Biochemist: The target is a RidA family protein from Acinetobacter.

Target sequence: MTFSNPDIGYFEQDLFDAFSFSQIAETEHMVFFSGVAPLKGGLADLQLIGSNSSEQLSFVLDIIEKCLKHSNLEKKNIIAWTFYTTDIQEFAAKASPVLNQWLEGHKPTSTTVEVSGLIHPEQTIEITVTALRT

Starting nanobody: EVQLVESGGGLVQPGGSLTLSCAASGFSLSDYWTAWYRQAPGKKRELVAGIGTGGSTVYMDSVKGRFTISRDNAKNSVYLQMNSLRAEDTAVYYCAAANFSREGGTHIELYWGQGTLVTVSS

Structural biologist: Every structure and binding outcome we discuss is computed rather than measured.

Biochemist: Numbering sequentially along each chain, would you expect W33L, in CDR1, to loosen this binder's hold on the target?

Structural biologist: Yes, the predicted hold loosens. Neither the tryptophan nor the leucine version can be placed reliably on the target, so contacts can't explain why. We keep the starting design.

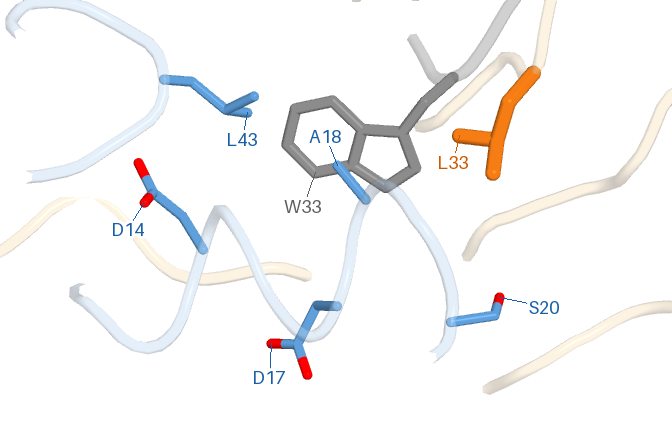
W33L, with the old side chain in gray, the new one in orange, and target residues including Asp17, Ala18 and Leu43 in blue. Throughout, dashed lines are the polar contacts of just the one model drawn; the text goes by what most predictions agree on, which may be fewer bonds.

Biochemist: What's T106P, in CDR3, likely to do to binding?

Structural biologist: Likely enhance it greatly. With threonine, the nanobody has no dependable placement. Now it settles onto the target, with its Pro106 against the target's loop residues Gly117 and Leu118. Proline restricts the backbone and offers a nonpolar ring, so it may both shape CDR3 and suit that surface. This becomes the best design so far.

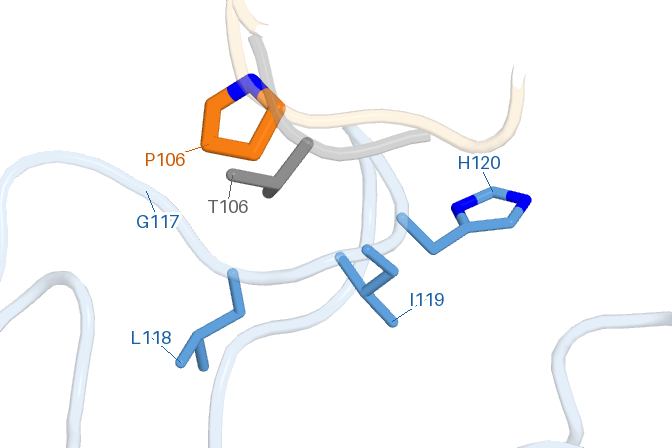
T106P, shown with target residues Gly117, Leu118, Ile119 and His120.

Biochemist: I need a binder at least as good as that. Does the W33L/F100M/H107R variant clear the bar?

Structural biologist: No, it is predicted to fall far short. Before the swaps, the binder's Trp33 lies against target Asp17, Ala18 and Leu43. In CDR3, Phe100 rests on target Ile119, and His107 grazes target Ile119 and Pro121. Afterward, no convincing complex forms. Losing broad aromatic surfaces could explain that, but the swaps can't be judged separately.

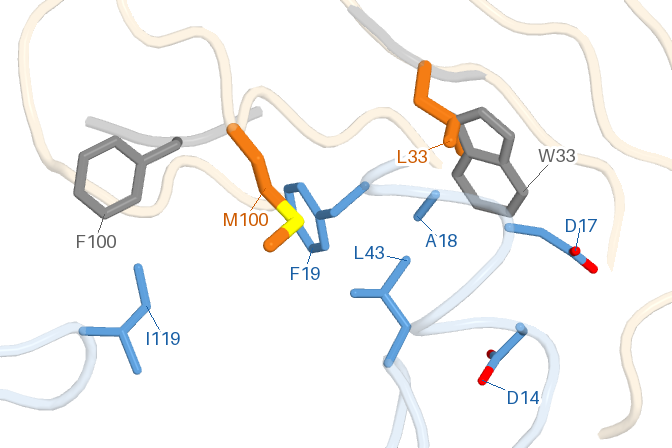
W33L/F100M overlaid on the earlier design's pose, with target residues including Asp17, Ala18, Leu43 and Ile119.

Biochemist: If W33I/A98E were made, would binding to the target suffer?

Structural biologist: Yes, predicted binding would suffer badly. The binder's Trp33 and its CDR3 residue Ala98 both meet target Leu43, and with both replaced, the nanobody's position becomes uncertain. Isoleucine covers less surface than tryptophan, and glutamate would put a charge beside a hydrophobic side chain. Either could be costly.

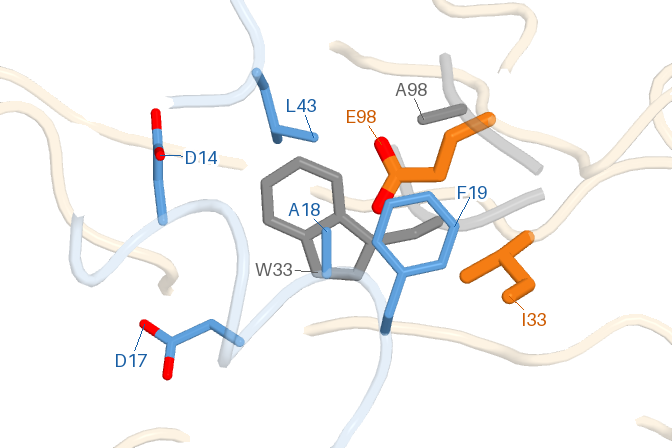
W33I/A98E, shown with target residues including Asp17, Ala18, Phe19 and Leu43.

Biochemist: Would you expect A98I alone to loosen the hold?

Structural biologist: Yes, the modelled hold loosens sharply. The binder's Ala98 tucks its methyl group against target Leu43, whereas the isoleucine version finds no reliable fit. Being hydrophobic is evidently not enough here. I infer that the space is too tight for a larger side chain that branches right beside the backbone.

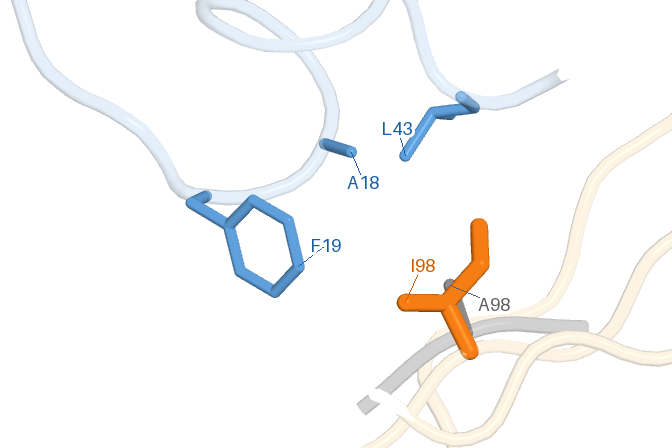
A98I, shown with target residues Ala18, Phe19 and Leu43.

Biochemist: What's I108L, further along CDR3, likely to do to binding?

Structural biologist: Likely nothing much. The binder's Ile108 sits against target Phe19 and Ile119. Leucine keeps Phe19 but trades Ile119 for target Leu43, while the binder's Pro106 loses touch with target Gly117. This hydrophobic patch seems to accept either isomer. With no predicted gain, isoleucine stays.

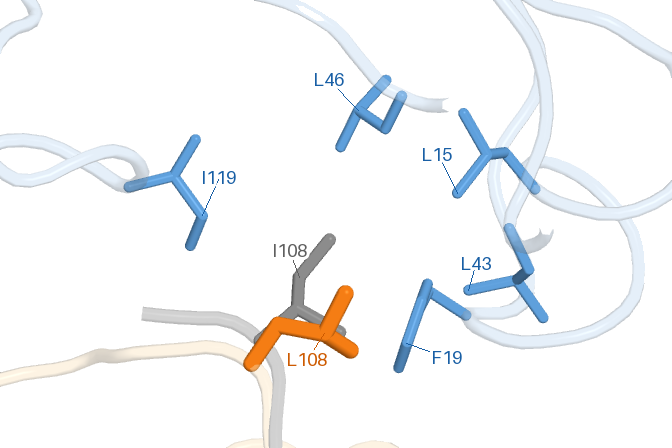
I108L, shown with target residues including Phe19, Leu43 and Ile119.

Biochemist: Does H107Q/I108Q/L110F, all in CDR3, at least match the best design so far?

Structural biologist: No, its computed binding falls far short. Beforehand, the binder's His107 only brushes the target, but its Ile108 meets target Phe19 and Ile119, and its Leu110 meets target Leu43. The variant has no trustworthy placement. Polar glutamine at 108 probably suits that greasy patch poorly, and phenylalanine at 110 may crowd it, though neither effect is isolated.

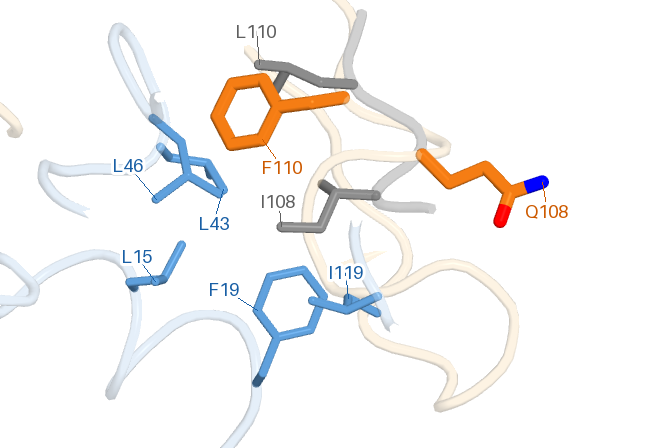
I108Q/L110F overlaid on the earlier design's pose, with target residues including Phe19, Leu43 and Ile119.

Biochemist: If A98L/N99M/F100V were made in CDR3, would binding suffer?

Structural biologist: Yes, it is predicted to suffer, though the complex stays recognizable. Leucine at binder position 98 keeps target Leu43 and adds target Phe19. However, position 99 loses its faint touch on Phe19, and position 100 lets go of target Ile119.

Elsewhere, binder Leu110 gains target Ala44, but the binder's Trp33, Tyr37 and Pro106 lose their packing against target Asp17, Asp14 and Gly117, respectively. Perhaps leucine, branching further out than isoleucine, fits at 98 but nudges the nanobody aside, while valine at 100 is too short to reach. T106P remains the only swap carried forward.

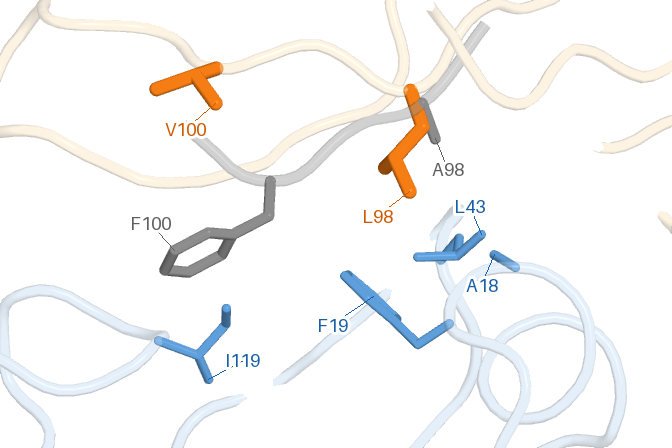
A98L/F100V, shown with target residues Ala18, Phe19, Leu43 and Ile119.

Biochemist: Would you expect W33E/I108F to loosen the hold?

Structural biologist: Yes, the predicted hold is far looser. The binder's Trp33 had covered target Asp17, Ala18 and Leu43, and its Ile108 had met target Phe19 and Ile119. Now no clear arrangement emerges. Glutamate could be repelled by Asp17, and a rigid ring may not fit where isoleucine and leucine do. I can't apportion the blame.

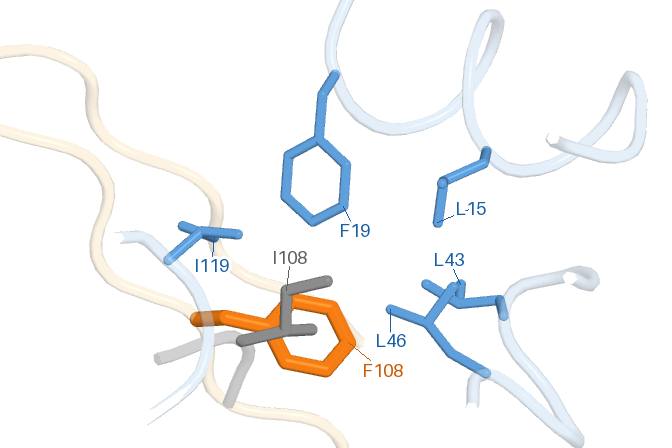
I108F overlaid on the earlier design's pose, with target residues including Phe19, Leu43 and Ile119.

Biochemist: What's W33Q/H107R likely to do to binding?

Structural biologist: Likely diminish it greatly, leaving the nanobody without a well-defined site. Its His107 only skims target Ile119 and Pro121, so I suspect the loss of its Trp33, whose flat rings span target Asp17, Ala18 and Leu43 as a small amide could not. The arginine may contribute too.

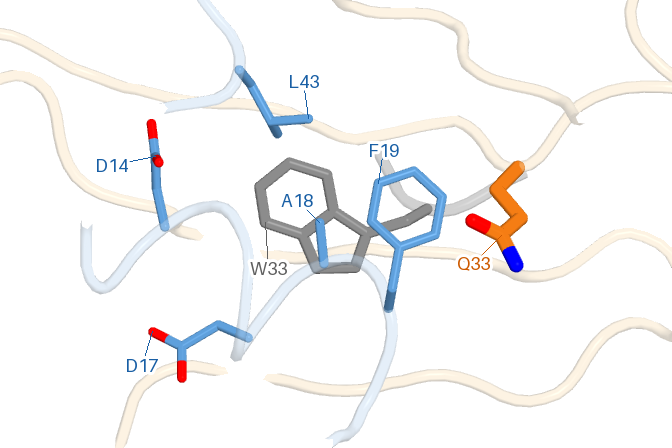
W33Q, shown with target residues including Asp17, Ala18 and Leu43.

Biochemist: The bar is still the best design so far. Does N99R/R102Y, in CDR3, clear it?

Structural biologist: Yes, and it is predicted to surpass it. Binder position 99 only grazes target Phe19, as asparagine or arginine, and position 102 makes no lasting target contact before or after. The contacts don't explain the gain, and neither swap can take sole credit. Both are carried forward with T106P.

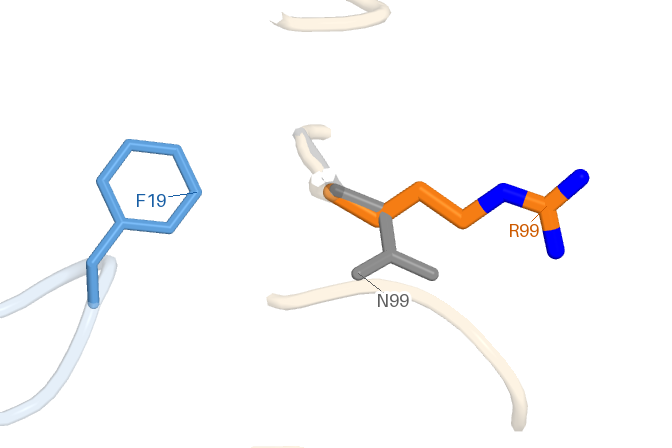
N99R, shown with target residue Phe19.

Biochemist: If W33F/A98I were made on that design, would binding suffer?

Structural biologist: Yes, modelled binding would suffer severely. The binder's Trp33 and Ala98 both rest on target Leu43, and without them the complex is no longer well defined. A98I was already very damaging alone, so this doesn't tell us whether phenylalanine could stand in for tryptophan. Neither swap is kept.

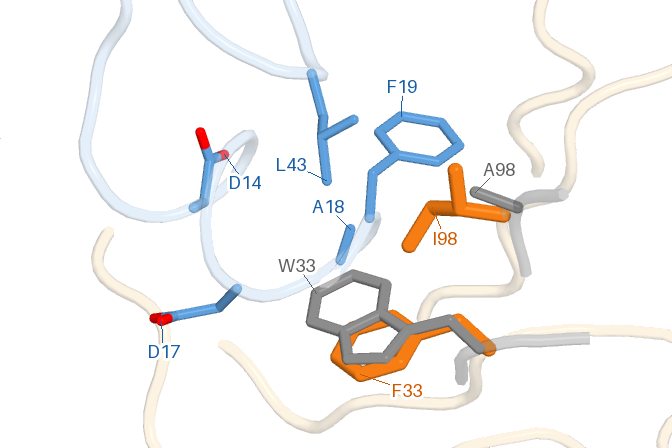
W33F/A98I, shown with target residues including Asp17, Ala18, Phe19 and Leu43.

Biochemist: Would you expect T34L/F100I/G104D to loosen the hold?

Structural biologist: No, it tightens the predicted hold. In the best design so far, the binder's Phe100 lies against target Phe19 and Ile119, and isoleucine keeps both, so an aromatic ring appears unnecessary there. Binder positions 34, in CDR1, and 104, in CDR3, have no consistent target contact in either form. The contacts leave the source of the gain open. All three swaps are carried forward.

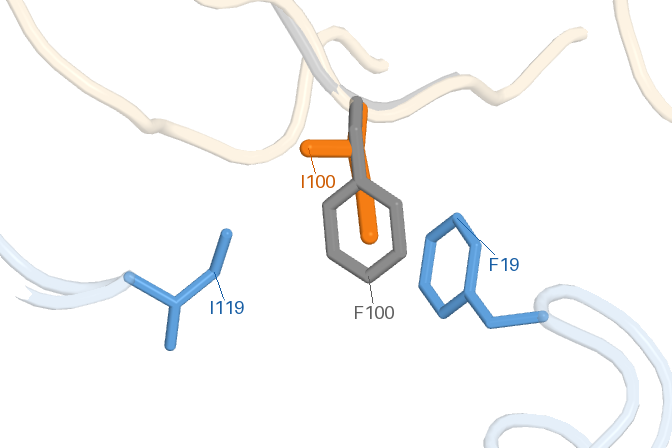
F100I, shown with target residues Phe19 and Ile119.

Biochemist: What's H107A likely to do to binding?

Structural biologist: Likely nothing appreciable. Histidine at this CDR3 position just brushes target Ile119, and so does alanine. That suggests the ring contributes little to the interface. Without a predicted advantage for alanine, histidine stays.

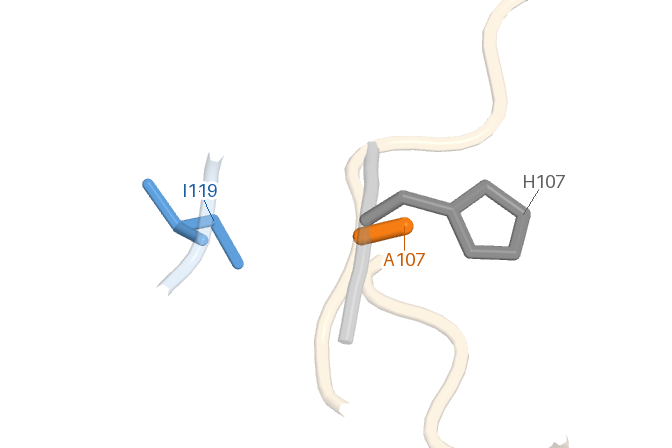
H107A, shown with target residue Ile119.

Biochemist: Is the R99K variant at least as good as the best design so far?

Structural biologist: Yes, its predicted binding is about equal. Arginine and lysine at this CDR3 position each make only glancing contact with target Phe19. Both are long and positively charged, which may be why they are interchangeable. Arginine stays.

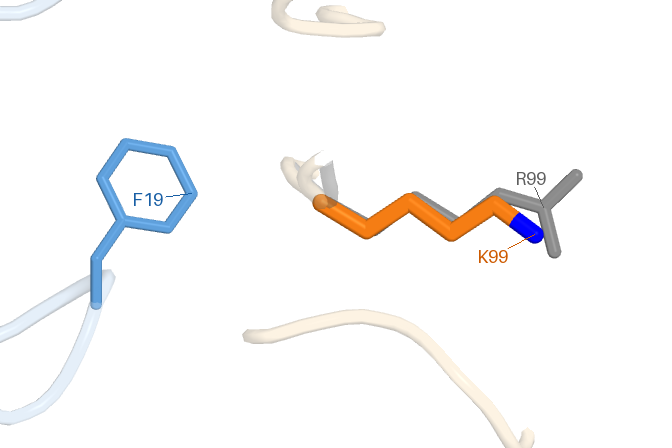
R99K, shown with target residue Phe19.

Biochemist: Which design comes out best overall?

Structural biologist: The one carrying T34L/N99R/F100I/R102Y/G104D/T106P. It is predicted to bind far better than the start, with a confidently modelled interface.

Its sequence: EVQLVESGGGLVQPGGSLTLSCAASGFSLSDYWLAWYRQAPGKKRELVAGIGTGGSTVYMDSVKGRFTISRDNAKNSVYLQMNSLRAEDTAVYYCAAARISYEDGPHIELYWGQGTLVTVSS

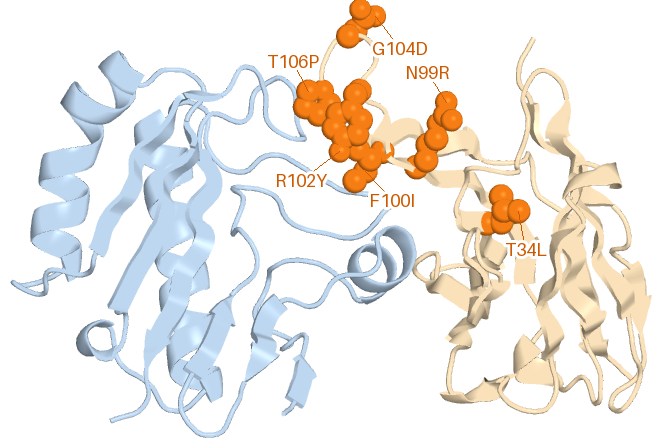
The whole final complex, with the target in pale blue, the binder in pale orange and the side chains that differ from the start as orange spheres.

Biochemist: So what does this target want from a binder?

Structural biologist: The predictions favor closely fitted nonpolar side chains over the target's helical Phe19 and its loop residues Leu43 and Ile119. In CDR3, that means isoleucine or phenylalanine at 100, isoleucine or leucine at 108, and small Ala98 together with Leu110 against target Leu43. They strongly favor proline at binder position 106, against target Gly117 and Leu118. In CDR1, they favor Trp33 across target Asp17, Ala18 and Leu43. Every variant replacing it fares worse, though most carry other swaps too.

Other binder residues complete the modelled interface but are never varied. Framework Tyr37 hydrogen-bonds to target Asp14, against which framework Leu47 also rests. Framework Lys44 forms a salt bridge with target Glu12, framework Trp112 meets target Ala44, and Val58 in CDR2 meets target Asp17.

Binder position 107 tolerates alanine, and 99 takes arginine or lysine. The predictions argue against enlarging binder position 98 or shrinking 33 and, more tentatively, against acidic residues at either, valine at 100, polar or aromatic residues at 108, and phenylalanine at 110.